User: My target is a thioredoxin-2-like protein from Diorhabda. Where does my 85-residue minibinder sit on it?

Target: MKILCDRSINIYLNMLVKITDETHMQQQMTEYEQSDQLLVIEFFATWCAPCRAFAPKLAEIAETVPYVPFLLVDVDDCDEIAATYKVMATPYFIFLKRGQVVDKFAGANLEKFKNIIDEHSIAPETVTAVA

Starting binder: MSEKERKEEIREIFKEMEKVVIDVEENPEEIYNDPEYYQEVFNFFDQRQMRVNELLAETDYDEELEQQLYNIGKRLEKIKKKKQQ

Predicted structure:
Amino acid sequence: MKILCDRSINIYLNMLVKITDETHMQQQMTEYEQSDQLLVIEFFATWCAPCRAFAPKLAEIAETVPYVPFLLVDVDDCDEIAATYKVMATPYFIFLKRGQVVDKFAGANLEKFKNIIDEHSIAPETVTAVA
Amino acid sequence: MSEKERKEEIREIFKEMEKVVIDVEENPEEIYNDPEYYQEVFNFFDQRQMRVNELLAETDYDEELEQQLYNIGKRLEKIKKKKQQ
């Protein structure tokens, strides 16, 4: 069994996290509350055509910044979370560092999204090579 | 195209979407029993949402228009949930 290889792949793929409920959301928010790294939240809906069109672009960007967690919140499955954040548009993005909002915006704007990622993400000092 | 003209197009699109949403809410059997019609209706909404998103991207943030689009989306979700019942 090549467990080490599987764990490396799983870590990389797990940075896009679909939120299942308020308890899950709270656990994620608490985990990154003390992190200097950017945390990204996307509020989306399955009826939202711009959200569906944006999803593959979001995934491509996430691969370029694997150290940035992306939390994906379906506004209909998680209506209490959406209400807490006063979501009135989809897609809606909130960007946090150490539990504080550093930016937010509504709409599927790829260039704006990329600029915020470039401005706030912190690349790890050490490049990890898997042998 | 001016910002006023973009907002007017958005409002016209909302009127089109509202008429269809109301018709579906009042006659759910027609859409639930016809998979091709269901797909046509939701393709209709998809196309309009994409156009509105394009117009809003060139428009200063307008909370009222964003909220109207979101509210239409919530009504679509209710239609989808009733079909699953």

Expert: Binder helices 3 and 4 cover the target's Trp47 to Ala53 stretch and the loops around Asp76 and Met88. The structures, and every effect on binding, come from computation rather than experiment. Each variant is compared with the template, the best design so far.

User: Binder Gln67 touches target Met88, and Glu77 touches target Trp47 and Asp76. Would Gln67→Met with Glu77→Met hurt the binder's grip?

Expert: Yes, predicted binding weakens sharply. Both methionines keep those neighbours, and a like-charge pairing with Asp76 disappears, so the contacts don't explain the loss.

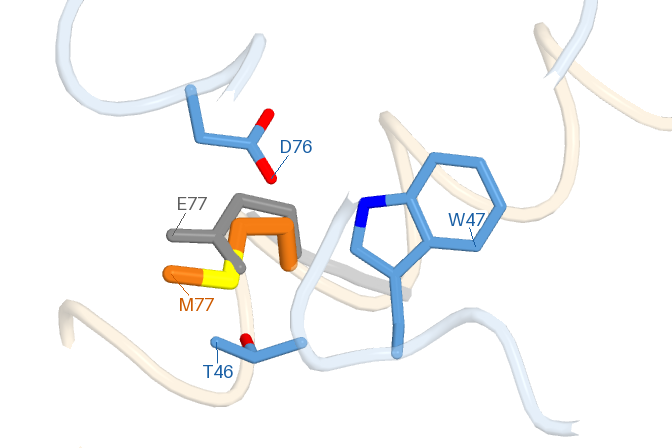
Glu77→Met, old side chain gray and new orange, with target Trp47 and Asp76 in blue. Here and below, any dashes link polar atoms that lie close in one sampled model; a bond that most other predictions lack is treated as absent in the text.

User: Binder Asn53 touches target Pro50, Tyr70 lies against target Trp47, Val75 and Val87 through Thr90, and Lys74 pairs with target Asp76. What is the net effect of Asn53→Asp, Tyr70→Asp and Lys74→Asn?

Expert: A large predicted loss, with no reliable placement of the binder. A charge may be poorly tolerated in the ring's largely nonpolar site.

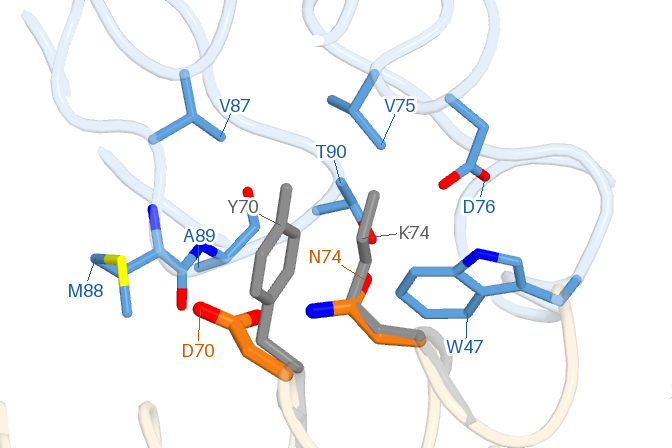
Tyr70→Asp and Lys74→Asn, overlaid on the earlier pose, with target Trp47, Asp76 and Met88.

User: Binder Gln49 hydrogen-bonds to the backbone of target Trp47 and Ala49, while Met50 covers target Ala49, Pro50 and Ala53. What happens to affinity with Gln49→Met and Met50→Ile?

Expert: Predicted affinity falls steeply, and the pose becomes uncertain. Methionine cannot replace the amide's hydrogen bonds, which may contribute.

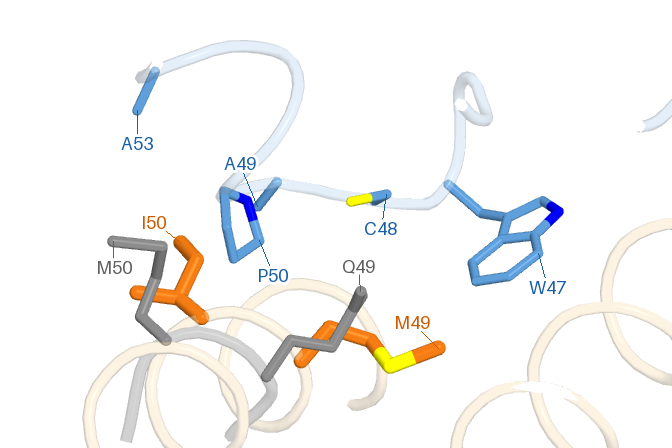
Gln49→Met and Met50→Ile with target Trp47, Ala49, Pro50 and Ala53.

User: Binder Leu76, Lys80 and Lys81 graze target Trp47, Thr46 and Asp76, respectively. Do Leu76→Val, Lys80→Ser and Lys81→His make a better binder?

Expert: No, it is predicted to be much worse. None of the new residues holds a target contact, and binder Tyr70 loses target Val87. All three favor helices less, so helix 4 may suffer.

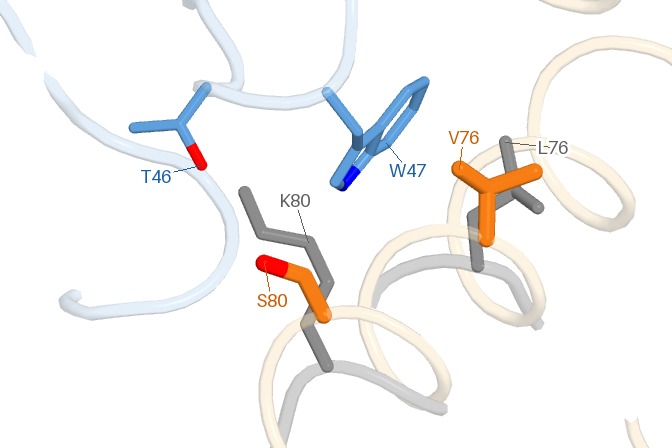
Lys80→Ser and Leu76→Val with target Thr46 and Trp47.

User: Binder Gly73's backbone hydrogen-bonds to target Trp47, beside Lys74's salt bridge to target Asp76. Would Gly73→Asn with Lys74→Asn weaken binding?

Expert: Yes, greatly, in the prediction. Asn73 rests against Trp47, the bridge goes, and the binder shifts, separating its Asp46 from target Arg52. A side chain at 73 may crowd the tryptophan.

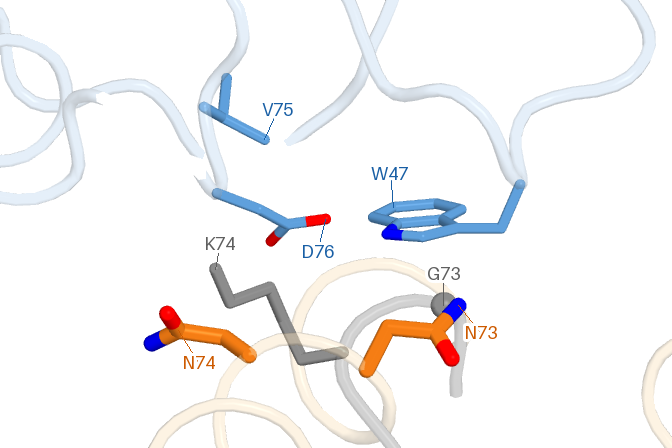
Gly73→Asn and Lys74→Asn with target Trp47, Val75 and Asp76.

User: Binder Gln67, Tyr70 and Glu77 span the target from Met88 to Trp47 and Asp76. What is the net effect of Gln67→Phe, Tyr70→Leu and Glu77→Arg?

Expert: A heavy loss in computed binding, with no dependable pose. Leucine may not replace the ring's broad surface, though any of the three edits could contribute.

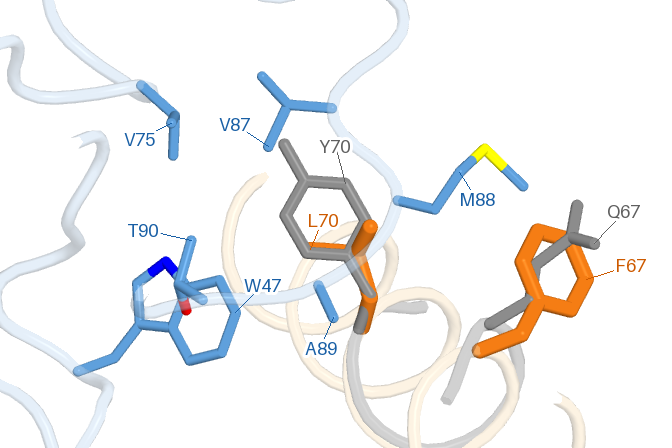
Tyr70→Leu and Gln67→Phe with target Trp47, Met88 and Ala89.

User: Binder Glu66 touches target Ala89, Gln67 meets target Met88, and Glu77 sits near target Asp76. What happens to affinity with Glu66→Arg, Gln67→His and Glu77→Lys?

Expert: Predicted affinity rises, and this becomes the template. Arg66 additionally reaches target Ala106, His67 hydrogen-bonds to Met88's backbone, and Lys77 forms a salt bridge with Asp76. Longer reach and better polar matching probably help, but no single edit can be credited.

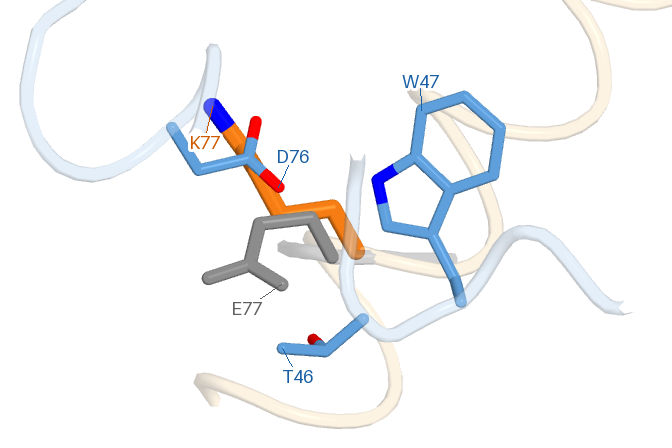
Glu77→Lys with target Thr46, Trp47 and Asp76.

User: Binder Asp46 pairs with target Arg52, His67 bonds to target Met88, and Lys74 now only brushes target Trp47. Do Asp46→Asn, His67→Tyr and Lys74→His improve the binder?

Expert: No, modelled binding is far worse, and no trustworthy pose emerges. Losing the charge facing Arg52 is one possible cause.

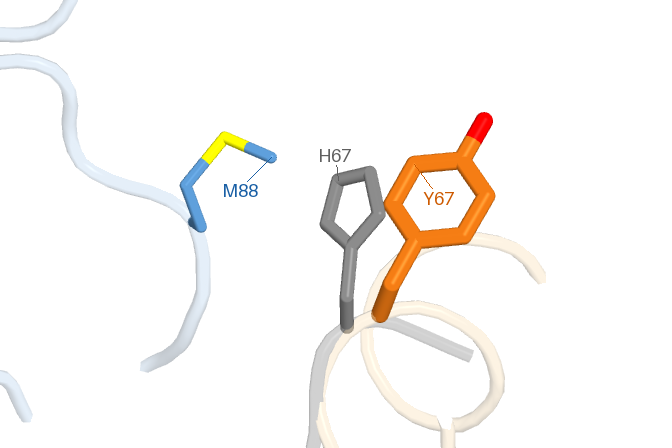
His67→Tyr, overlaid on the earlier pose, with target Met88.

User: Would Asp46→His, Tyr70→Lys and Lys74→Leu hurt the grip? They replace the partner of target Arg52, the ring against target Trp47 and Met88 through Thr90, and a glancing Trp47 contact.

Expert: Yes, expected binding drops sharply, leaving the binder's position unresolved. Removing a salt bridge while putting charge in the ring's site is probably costly.

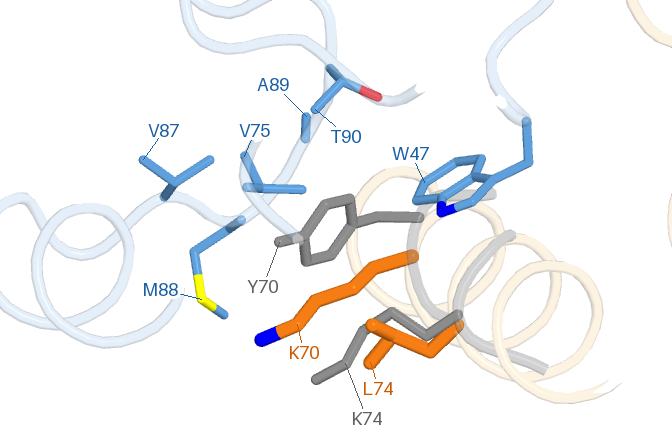
Tyr70→Lys and Lys74→Leu, overlaid on the earlier pose, with target Trp47, Val75 and Met88.

User: Binder Asp46 and Gln49 hold target Arg52 and the backbone around Trp47, while Arg66 touches target Ala89 and Ala106. What is the net effect of Asp46→Glu, Gln49→His and Arg66→Met?

Expert: A large predicted loss. Glu46 makes no lasting contact, His49 meets target Trp47 and Cys48 without the hydrogen bonds, and Met66 keeps only Ala89. This suggests that geometry matters here as well as charge.

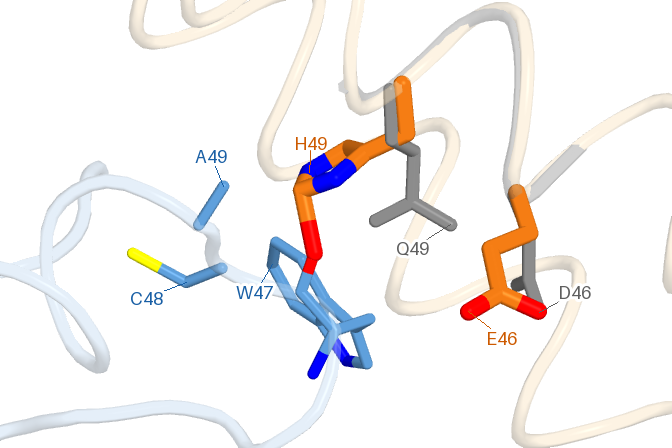
Gln49→His and Asp46→Glu with target Trp47, Cys48 and Ala49, the old binder overlaid on the new pose.

User: Binder Asn53 touches target Pro50 and bonds to target Ala108's backbone, while Tyr70 lies between target Trp47 and the Met88 loop. What happens to affinity with Asn53→Gln and Tyr70→Val?

Expert: Computed affinity falls. The binder shifts, Gln53 hydrogen-bonds to target Thr90, and Val70 only skims target Val75 and Asp76. Valine seems too small to fill the ring's place.

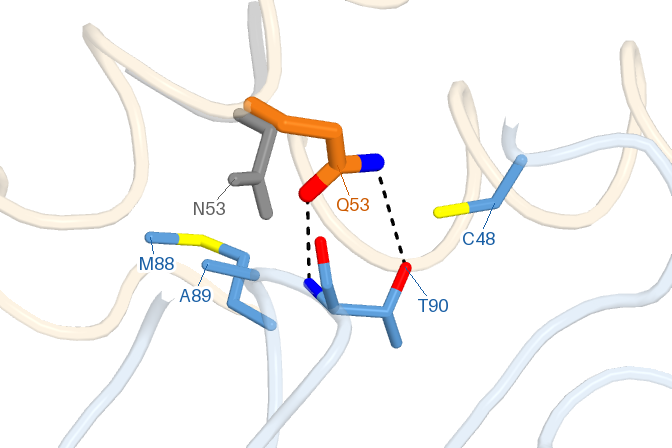
Asn53→Gln with target Ala89 and Thr90, the old binder overlaid on the new pose.

User: Binder Asn53 meets target Pro50 and Ala108, whereas Ala57 has no regular partner. Do Asn53→Asp and Ala57→Asn make a better binder?

Expert: Yes, by prediction, and both edits join the template. Asp53 and Asn57 each hydrogen-bond to Ala108's backbone, adding contacts with target Gly107 and Asn109, respectively. A fuller hold on this loop plausibly helps. Asp53 also appears in the earlier Tyr70→Asp variant, so that loss may stem from its companion edits.

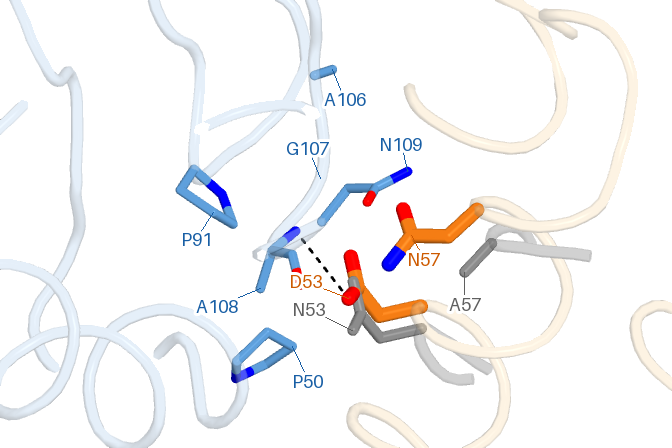
Asn53→Asp and Ala57→Asn with target Pro50, Gly107, Ala108 and Asn109.

User: Binder Met50 covers target Ala49, Pro50 and Ala53, while Asn57 and Arg66 bond to the target backbone at Ala108 and Ala106. Would Met50→Leu, Asn57→Val and Arg66→Glu loosen the grip?

Expert: Yes, predicted binding is much weaker. Leu50 misses Ala53, Val57 touches target Gly107 and Asn109, and Glu66 hardly reaches the target. The two lost hydrogen bonds and reduced packing probably add up.

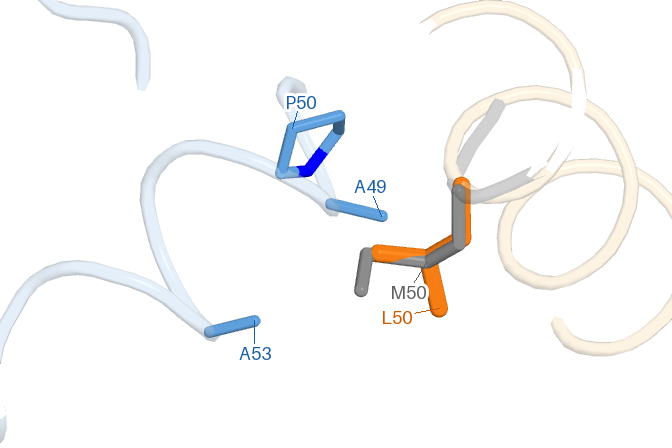
Met50→Leu with target Ala49, Pro50 and Ala53.

User: Binder Asp46 pairs with target Arg52, Gln49 bonds to target Trp47 and Ala49, and Gly73 grazes that tryptophan. What is the net effect of Asp46→Glu, Gln49→Arg and Gly73→Met?

Expert: A large loss in modelled binding. Arg49 and Met73 contact Trp47, but the pose shifts, Glu46 disengages and binder Met50 loses its packing. Repulsion between Arg49 and target Arg52, or bulk at 73, could be responsible.

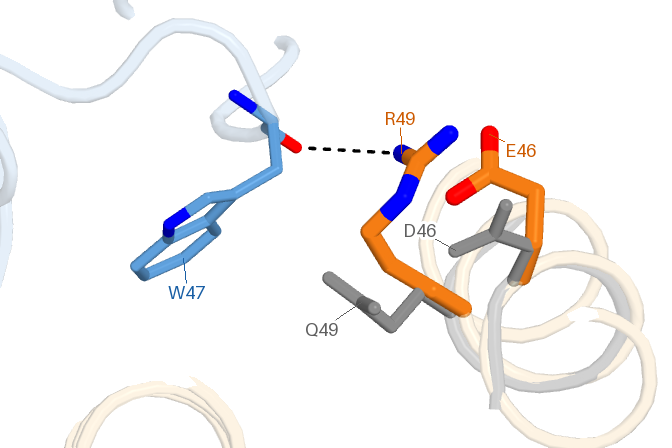
Gln49→Arg and Asp46→Glu with target Trp47, the old binder overlaid on the new pose.

User: Binder His67 bonds to target Met88, and Tyr70 lies against that loop and target Trp47. What happens to affinity with His67→Ala and Tyr70→Phe?

Expert: Predicted affinity holds about steady, so the template stays. Ala67 scarcely meets Met88, while Phe70 keeps the ring's contacts and adds target Val75. The hydroxyl and the histidine's bond both appear dispensable, unless the edits offset each other.

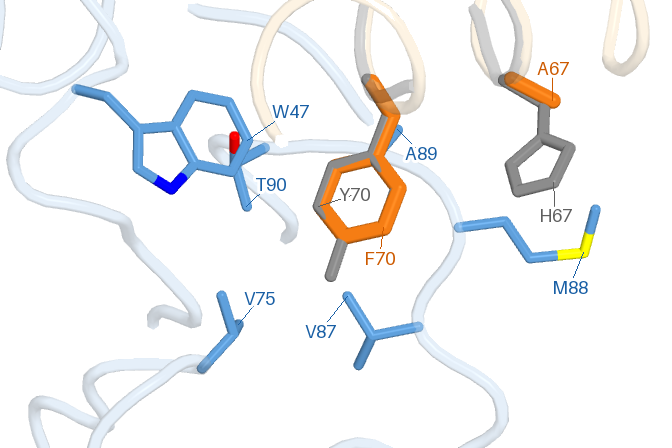
Tyr70→Phe and His67→Ala with target Trp47, Val75 and Met88.

User: Binder Tyr70 and Lys77 both touch target Trp47, and Lys77 pairs with target Asp76. Does Tyr70→Phe with Lys77→Asp make a better binder?

Expert: No, predicted binding is about the same, and neither edit is kept. Phe70 again adds target Val75, while Asp77 keeps Trp47 but faces Asp76 with a like charge. That salt bridge therefore seems inessential, at least alongside Phe70.

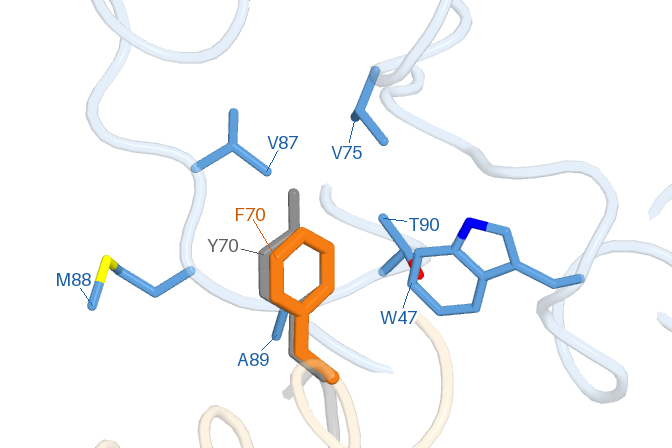
Tyr70→Phe with target Trp47, Val75 and Met88.

User: Which design is best overall, and what does this target want?

Expert: The best carries Asn53→Asp, Ala57→Asn, Glu66→Arg, Gln67→His and Glu77→Lys. It is predicted to bind far better than the start, with a confidently modelled interface.

Final binder: MSEKERKEEIREIFKEMEKVVIDVEENPEEIYNDPEYYQEVFNFFDQRQMRVDELLNETDYDEELRHQLYNIGKRLKKIKKKKQQ

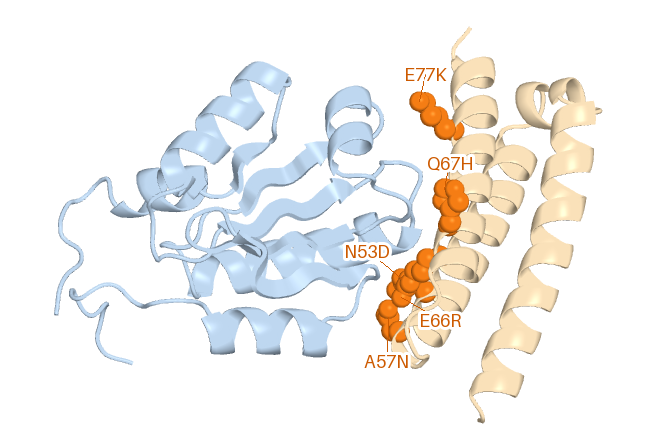
The final complex, target pale blue and binder pale orange, with side chains that differ from the start as orange spheres.

The predictions favor an aromatic ring, tyrosine or phenylalanine, at binder position 70, against target Trp47 and the Met88 loop. On binder helix 3, they favor a short acid at 46 for target Arg52, glutamine at 49 for backbone hydrogen bonds, and methionine at 50 for nonpolar packing. Binder Asp53, Asn57 and Arg66 add polar contacts along target Ala106 through Asn109, while binder positions 67 and 77 look more tolerant.

Because the edits come in groups, these preferences are inferences. They argue against charged or smaller aliphatic residues at binder position 70, bulk in place of Gly73, positive charge at 49 near target Arg52, and weaker helix formers toward the end of helix 4.